Researcher: The site we're aiming at on this target poses a mixed problem. Greasy side chains lie among several arginines and a lysine, with a few acids nearby, so a binder has to bury oil and answer charge on the same small face. What are we working with?

Modeller: The target is the Gins51 C-terminal domain-containing protein from a Nitrososphaerota archaeon, and the binder is a 64-residue minibinder that meets it with two helices. Nothing here has been tested at the bench: structures and binding effects alike are a model's predictions, and whether any variant really binds is unknown.

Researcher: Here are the two sequences.
The target: MEGTIESLRRQLEGEEQSEKILQLSSDTYSKVATYTQSLKRVASSNNSELTNRLVHRQLELIDGLVRRLLGIRIRKATSQGIAHQLLPEERFVCSSATEFKRISDEFISAVVNGQPSFVANAVQRELGKIVTVRFLRPVEEVIGFDLRRYGPFNSEDLAVIPSANADIFVANGEATIVHPRETA
The starting binder, our first incumbent: MSKEEIIEEVSEKLIKALDEINQILFFLSDQGIISQDEFEKLFKKFGKPIDKIHKKIKKIIKEA

Structure prediction before any mutation:
């Protein structure tokens, strides 16, 4: 019988000794989350000194082990282009890291391969990206940076608009940016 | 060892015993023999006698 801490240590040690991403049971993170939920519930309704010391010790160890395990697996996946070997929840977590690497590689390529116009226009390319906003109050129709018409909008409307326009609305207190993770 | 060091050593041994009980209870929960709620209830229930033992042993050490 192997406890949650011992299982996480063994899995982490295996990942540290291999350059490949090792197989991980599909319920690994959910089982850990179920265990920590129980530990937190016990601590919140409990006046036992020793039980509380045990719970806090285990929560700290699990935090460290999960951080290290996820970190090493994502690092292997992004460096080797094998994100498909990650668990679904790990792929969700690493989507931003994958995009960061892609953008970094594109920029580095532009610098080292003599693309000064791409480099000079990097900020303009970012301003042309689209974002989702939630409007905080009614907003009249406007012409976006992409020369498209946007609005009119009402309070609590969601819209996908250029980031440059979103920044103006946010600065005026008229909208807030919504990230996909914030709605999940 | 000082009395404080002896007390801490006893505390660590009792925490280890409680951890072994916790591992058994969670294993039973993982196997579906008890529910998650029953695991939490029993873990708290078994901690109480451990606390009583801890208090009694601390008193014995302090009075020596």
């Amino acid at each position: 019988m192997e406890g949650t801490i011992e299982s996480l240590r063994r899995q982490l040690e295996g990942e540290e000794q291999s350059e490949k991403i090792l197989q991980l049971s599909s319920d690994t993170y959910s089982k850990v989350a179920t265990y920590t939920q129980s530990l937190k519930r016990v601590a919140s309704s409990n006046n036992s000194e020793l039980t509380n010391r045990l719970v806090h010790r285990q929560l700290e160890l699990i935090d460290g082990l999960v951080r290290r395990l996820l970190g090493i697996r994502i690092r292997k996946a992004t460096s080797q282009g094998i994100a498909h070997q990650l668990l679904p929840e790990e792929r969700f977590v690493c989507s931003s890291a994958t995009e960061f690497k892609r953008i970094s590689d594109e920029f580095i390529s532009a610098v080292v391969n003599g693309q000064p116009s791409f480099v000079a226009n990097a900020v303009q390319r970012e301003l042309g990206k689209i974002v989702t906003v939630r409007f905080l109050r009614p907003v009249e129709e406007v012409i976006g940076f992409d020369l498209r018409r946007y609005g009119p909008f009402n309070s609590e409307d969601l819209a996908v608009i250029p980031s440059a326009n979103a920044d103006i609305f946010v600065a005026n207190g008229e909208a807030t940016i919504v990230h996909p993770r914030e709605t999940a | 060892m000082s009395k404080e060091e002896i007390i801490e050593e006893v505390s660590e041994k009792l925490i280890k015993a409680l951890d072994e009980i916790n591992q058994i209870l969670f294993f039973l929960s993982d196997q579906g023999i008890i529910s998650q709620d029953e695991f939490e209830k029993l873990f708290k229930k078994f901690g109480k006698p451990i606390d009583k033992i801890h208090k009694k042993i601390k008193k014995i050490i302090k009075e020596a």

Researcher: Start with F27E on the binder's helix 1 and E40T on its helix 2. Suppose someone swapped in both. Would that be an upgrade for binding?

Modeller: No, a predicted downgrade. F27 touches the target's M1, and E27 still does. E40 does more: it hydrogen-bonds to target S38, forms a salt bridge with target R41 and lies against V42. T40 keeps only the contacts with R41 and V42. Losing the charge that answers R41 probably hurts, though the pair can't be separated. The incumbent stays.

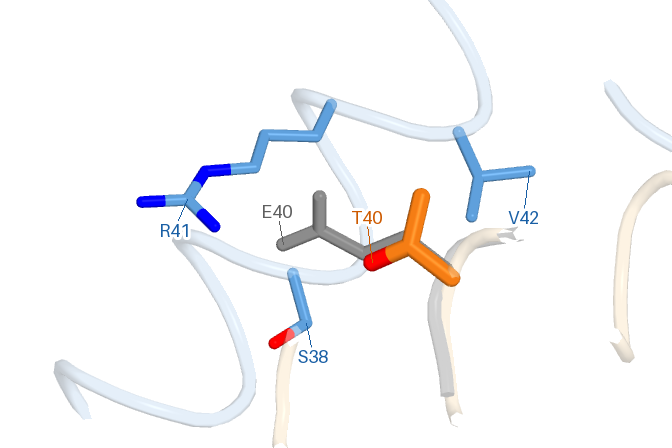
Close-up of E40T, with the old side chain in gray, the new one in orange and the target's S38, R41 and V42 in blue. In every panel, a dashed line is a polar contact in that particular model; only those that persist from model to model count as bonds in the text.

Researcher: Next, I15V on helix 1 with F39A on helix 2. Could you give me your verdict: a help, a hindrance, or neither for binding the target?

Modeller: A hindrance, and a large one by prediction. V15 still reaches target L50, R53 and L54, just as I15 does. F39 lies against target S38, while A39 has no steady contact. The lost aromatic bulk is the likelier culprit, but the two edits came together. Neither is kept.

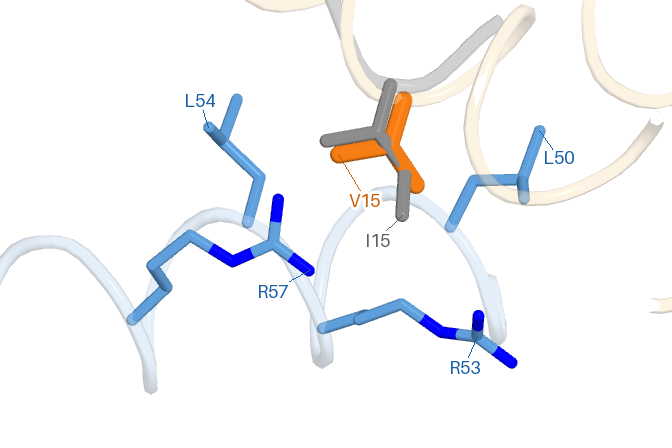
Close-up of I15V beside the target's L50, R53, L54 and R57.

Researcher: Characterise the binding outcome of E12F, on helix 1, with K58E, near the end of helix 2.

Modeller: Impaired binding, as modelled. In the incumbent, E12 forms salt bridges with target R53 and R57, and K58 forms one with target E49. F12 and E58 make no steady contact at all. Both edits discard a matched charge, which plausibly explains the loss, but how much each contributes is unresolved. The incumbent is unchanged.

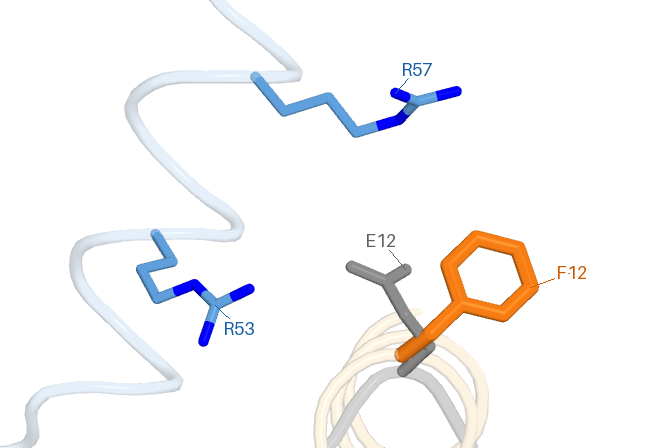
Close-up of E12F beside the target's R53 and R57.

Researcher: Now two on helix 2: E40F and F43D. Suppose someone swapped them in. An upgrade?

Modeller: No, a downgrade, the model predicts. F40 still touches target R41 and V42 but gives up the salt bridge to R41 and the hydrogen bond to S38. F43 sits against target V42, T51 and L54; D43 keeps V42, gains a hydrogen bond to N46 and loses the other two. An acid is probably a poor replacement for a ring in such a greasy spot. Neither edit goes forward.

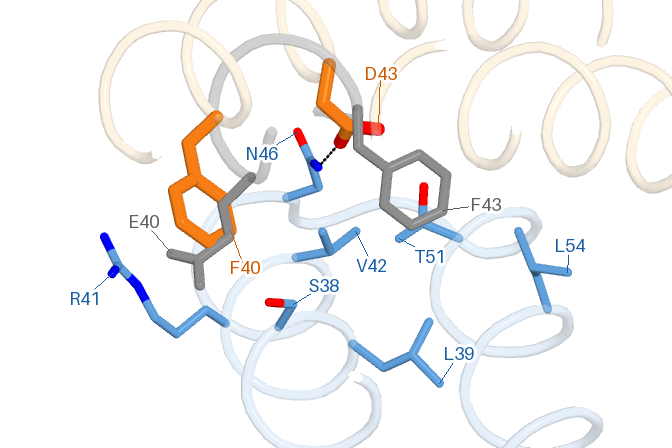
Close-up of E40F and F43D with the target's S38, L39, R41, V42, N46, T51 and L54.

Researcher: Q36N and F43Y, both on helix 2. Help, hindrance, or neither?

Modeller: A hindrance, with a large predicted drop. Q36 hydrogen-bonds to target Q37 and S38, and F43 fills the greasy patch around V42, T51 and L54. For this variant the model can't settle on a reliable placement against the target, so there are no new contacts to compare and the cause stays open. The incumbent holds.

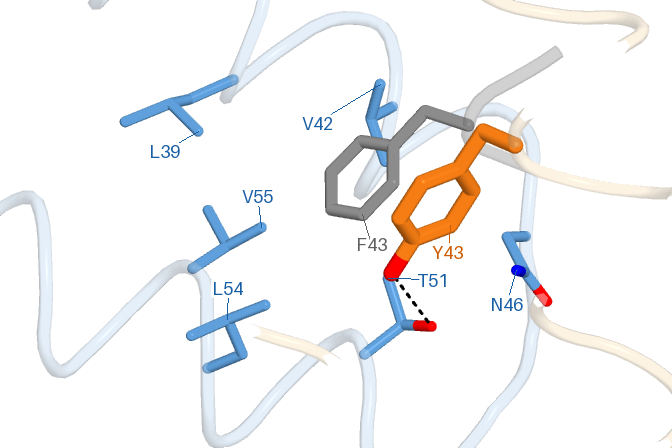
Close-up of F43Y with the target's L39, V42, N46, T51, L54 and V55.

Researcher: Characterise the binding outcome of D30E, on helix 1, with K44V, on helix 2.

Modeller: Improved binding, by prediction. D30 forms a salt bridge with target K31, whereas E30 makes only slight contact with it. K44 lies along target V42 and hydrogen-bonds to S45; V44 gives up that bond but touches both V42 and N46. A greasy side chain beside V42 may suit the spot better than a charged one, though the gain belongs to the pair. Both edits are carried forward in a new incumbent.

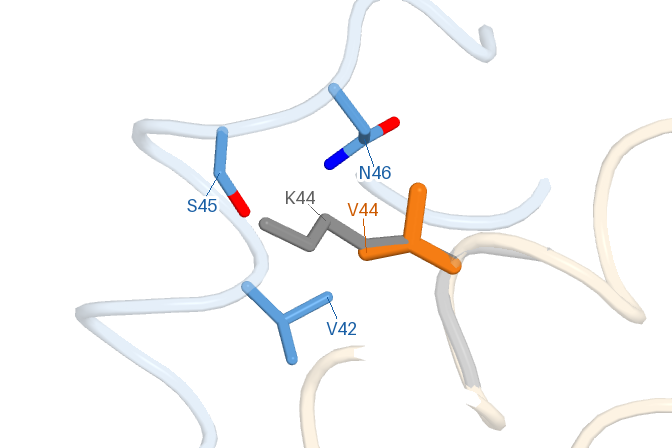
Close-up of K44V with the target's V42, S45 and N46.

Researcher: On that background, S11K on helix 1 and E40N on helix 2. Would that be an upgrade?

Modeller: No, a steep downgrade in the predictions. S11 only grazes target L50 and R53, while E40 holds its salt bridge to R41 and its hydrogen bond to S38. The model again finds no dependable placement for the variant, so contacts can't explain the result. One suspicion is charge: K11 brings a positive group near R53, and N40 removes a negative one from R41. Both are dropped.

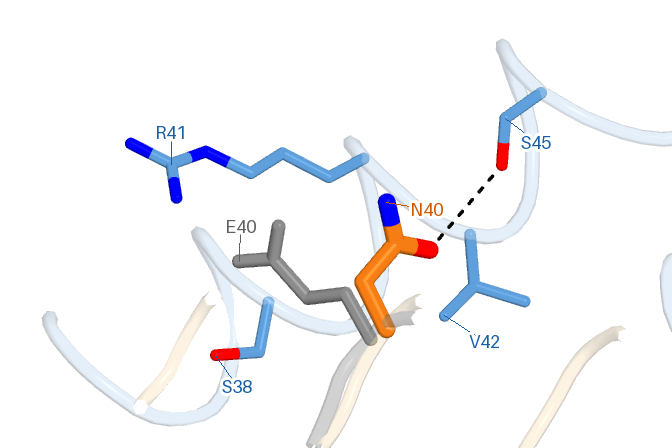
Close-up of E40N with the target's S38, R41, V42 and S45.

Researcher: N22S and Q23K, neighbours on helix 1. Your verdict: help, hindrance, or neither?

Modeller: A help, the model predicts. N22 touches target Y35 and hydrogen-bonds to it; S22 hardly meets it. Q23 has only faint contact with target M1 and G3, whereas K23 lies against G3 and forms a salt bridge with target E6. That new charge pairing plausibly outweighs what S22 gives up, but the edits weren't split. Both join the incumbent, alongside E30 and V44.

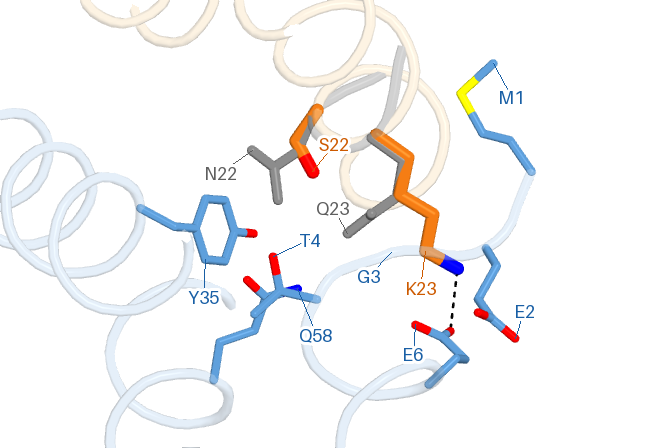
Close-up of Q23K and N22S with the target's M1, E2, G3, T4, E6, Y35 and Q58.

Researcher: Characterise the binding outcome of D19E, on helix 1, with F43L, on helix 2.

Modeller: Unchanged binding, or close to it, as computed. E19 keeps D19's contact with target L54 and its hydrogen bond to Q58, and is no longer close to the like-charged E6. L43 touches only V42, where F43 also reaches L54 and V55. Perhaps L43 passes because it is still greasy. With no predicted gain, the incumbent stays.

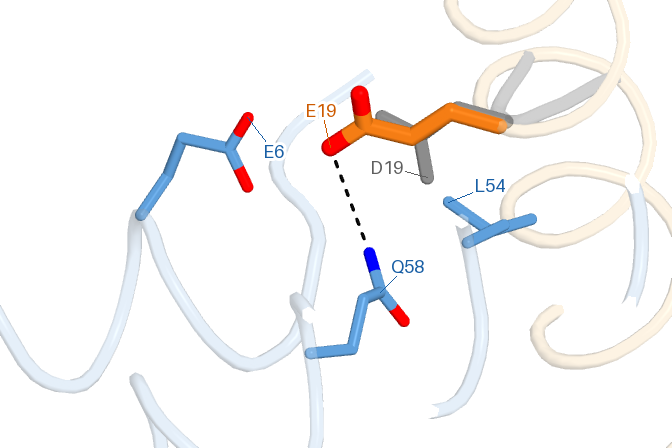
Close-up of D19E with the target's E6, L54 and Q58.

Researcher: K16D and K23Y, both on helix 1. Suppose someone swapped them in. An upgrade?

Modeller: No, a severe downgrade by prediction. K16 has no steady target contact, and D16 gains a salt bridge with target R57. Y23 still touches G3 but loses K23's salt bridge to E6. Tyrosine carries no positive charge to answer that acid, a likely part of the loss, though the pair leaves it unproven. K16 and K23 remain.

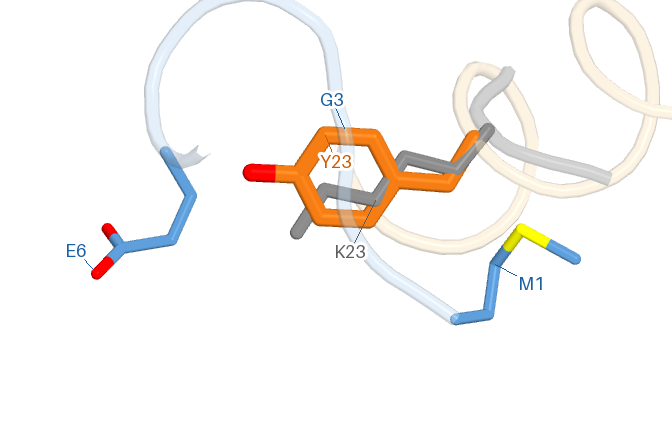
Close-up of K23Y with the target's M1, G3 and E6.

Researcher: K23Y again, this time with D51E on helix 2. Help, hindrance, or neither?

Modeller: A hindrance, again a large one in the model. Y23 touches target M1 and G3, but the salt bridge to E6 is gone. D51 lies against target S48; E51 adds hydrogen bonds to S48 and to the backbone of L50, while coming close to the like-charged E49. Losing the pairing with E6 is again the simplest suspect. Neither edit is adopted.

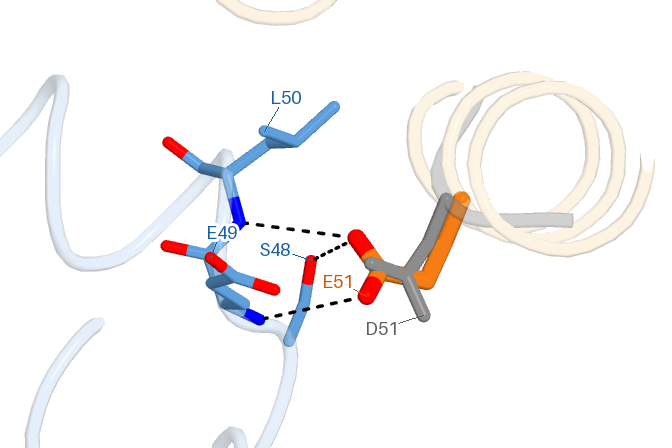
Close-up of D51E, the edit made alongside K23Y, with the target's S48, E49 and L50.

Researcher: Then D51E with F27Y, on helix 1, instead. Characterise the outcome.

Modeller: Essentially unchanged binding, as predicted. Y27 touches target M1 just as F27 does. E51 hydrogen-bonds to S48 and to the backbone of E49 and L50, yet still sits near E49's like charge, which may offset the extra bonds. Because D51E is tolerated here, K23Y looks the likelier source of the previous loss. The incumbent stays.

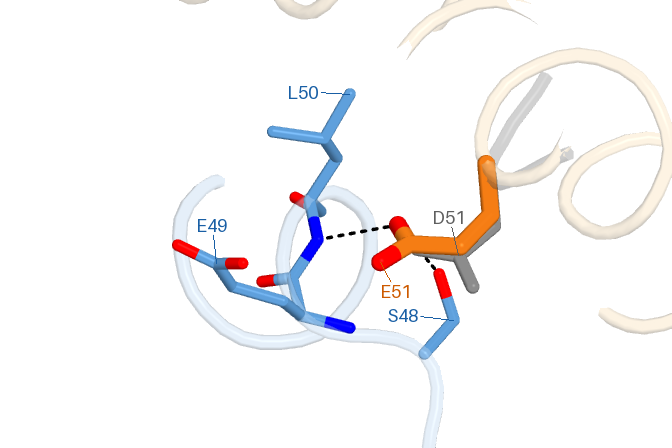
Close-up of D51E, the edit made alongside F27Y, with the target's S48, E49 and L50.

Researcher: F26N on helix 1 and E40S on helix 2. Would that be an upgrade?

Modeller: No, a downgrade in the predictions. N26 keeps F26's contact with target Y35, though it has no aromatic ring to offer. S40 hydrogen-bonds to the backbone of S38 but loses E40's salt bridge to R41 and its contact with V42. The missing negative charge is a reasonable suspect, without clearing F26N. Both are left out.

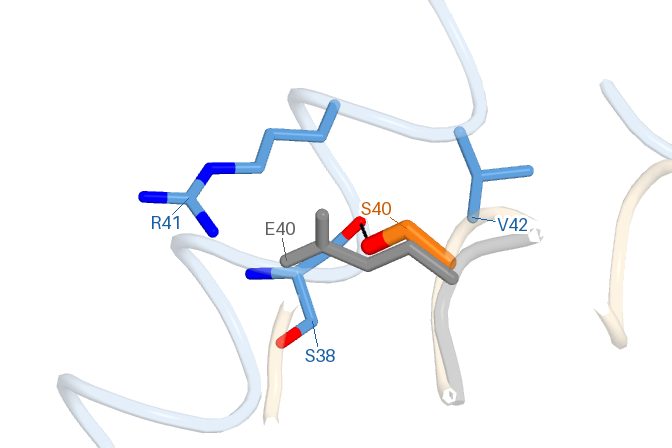
Close-up of E40S with the target's S38, R41 and V42.

Researcher: Q36E and D51E, both on helix 2. Help, hindrance, or neither?

Modeller: A hindrance, by prediction. Q36 hydrogen-bonds to target Q37, S38 and the backbone of T34. E36 loses those bonds and instead forms a salt bridge with R41. E51 gains hydrogen bonds to T51 and to the backbone of L50 and T51. Since D51E is roughly neutral beside F27Y, suspicion falls on Q36E: the new salt bridge may not repay the lost bonds. The incumbent is kept.

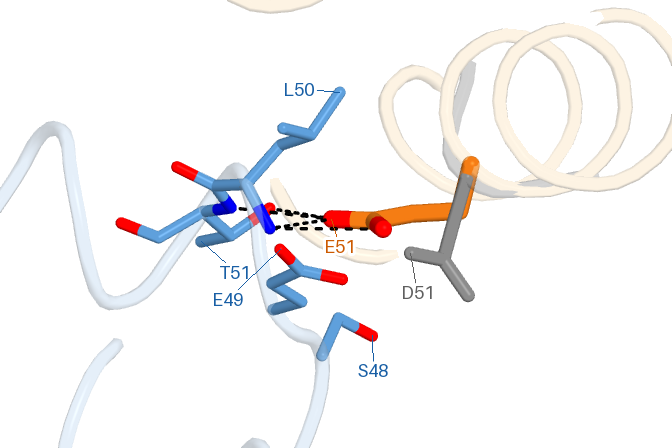
Close-up of D51E, the edit made alongside Q36E, with the target's S48, E49, L50 and T51.

Researcher: Characterise the binding outcome of E40Y with D51N, both on helix 2.

Modeller: Badly impaired binding, as modelled. E40 offers its salt bridge to target R41, and D51 touches S48. With the edits in, the model has no trustworthy placement to show, so the contacts can't say why. Y40 does lack the negative charge that pairs with R41. E40 and D51 stay.

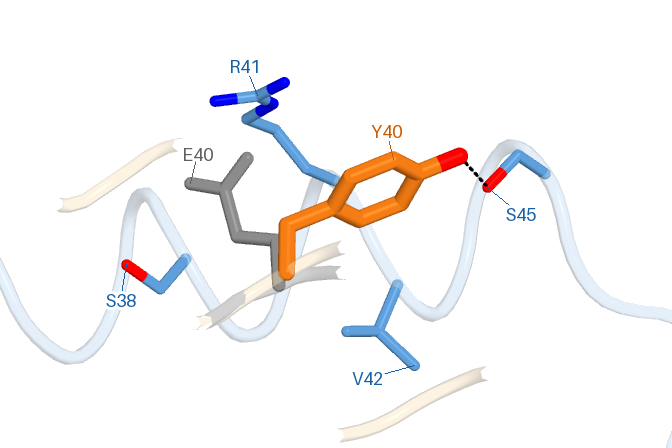
Close-up of E40Y with the target's S38, R41, V42 and S45.

Researcher: Q36E once more, with F27Y. Suppose someone swapped them in. An upgrade?

Modeller: No, a predicted downgrade. Y27 still meets target M1. E36 touches T34 but makes none of Q36's hydrogen bonds to T34's backbone, Q37 and S38. As F27Y is tolerated beside D51E, Q36E is again the likelier problem, probably through those lost bonds. Neither is carried forward.

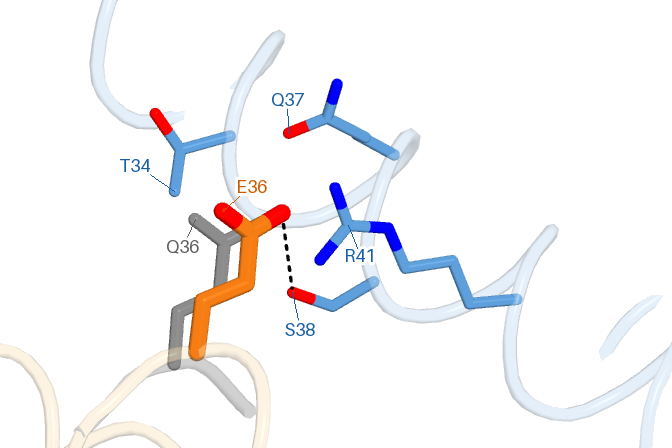
Close-up of Q36E with the target's T34, Q37, S38 and R41.

Researcher: Last pair: I15Q on helix 1 and I50F on helix 2. Help, hindrance, or neither?

Modeller: Neither, really, by prediction. Q15 keeps I15's contacts with target L50 and L54 but loses R53, and E12 drops its salt bridge to R53. F50 grazes L50 no more firmly than I50 does. The contacts suggest a small loss that the prediction doesn't show, and they don't explain why. The incumbent stands.

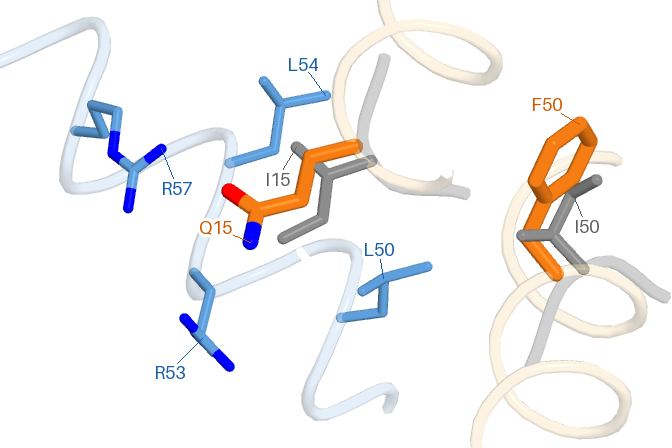
Close-up of I15Q and I50F with the target's L50, R53, L54 and R57.

Researcher: So which variant finishes on top?

Modeller: The one carrying D30E, K44V, N22S and Q23K, predicted to be far better than the starting binder.
Its sequence: MSKEEIIEEVSEKLIKALDEISKILFFLSEQGIISQDEFEKLFVKFGKPIDKIHKKIKKIIKEA

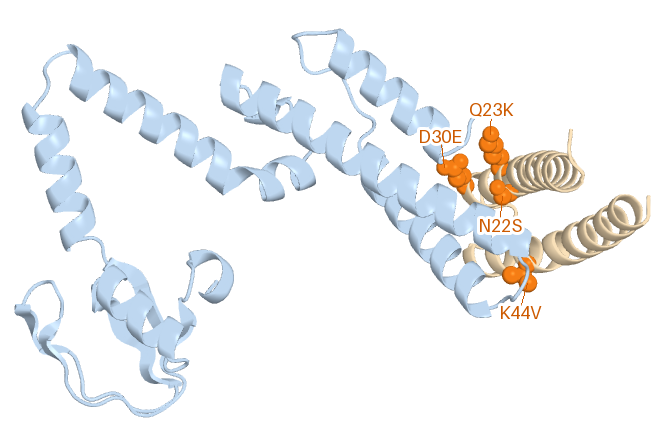
The whole final complex, with the target in pale blue, the binder in pale orange and the side chains that differ from the start as orange spheres.

Researcher: What does this target want from a binder, then?

Modeller: The predictions favor matched charge around a greasy core. Position 40 wants glutamate, facing target R41 and S38: T, F, N, S and Y all come out worse there, though always with a second edit. Position 23 favors lysine, opposite E6; tyrosine fails twice. Position 36 favors glutamine, since glutamate loses twice beside partners that look neutral together.

Position 43 needs a greasy side chain against V42 and its neighbours. Phenylalanine serves, leucine seems tolerated, and aspartate and tyrosine sit in losing pairs. Valine at 44 belongs to a winning pair, so it is favored with some doubt. Keeping F39 is prudent, as is keeping E12 and K58 opposite R53, R57 and E49, but each was tested only in a pair.

Positions 15, 19, 27 and 51 look more forgiving: I15Q, D19E, F27Y and D51E each appear in a roughly neutral pair. What to avoid, as far as the model can tell, is stripping charge from a working salt bridge at 40 or 23, or putting an acid into the greasy patch at 43.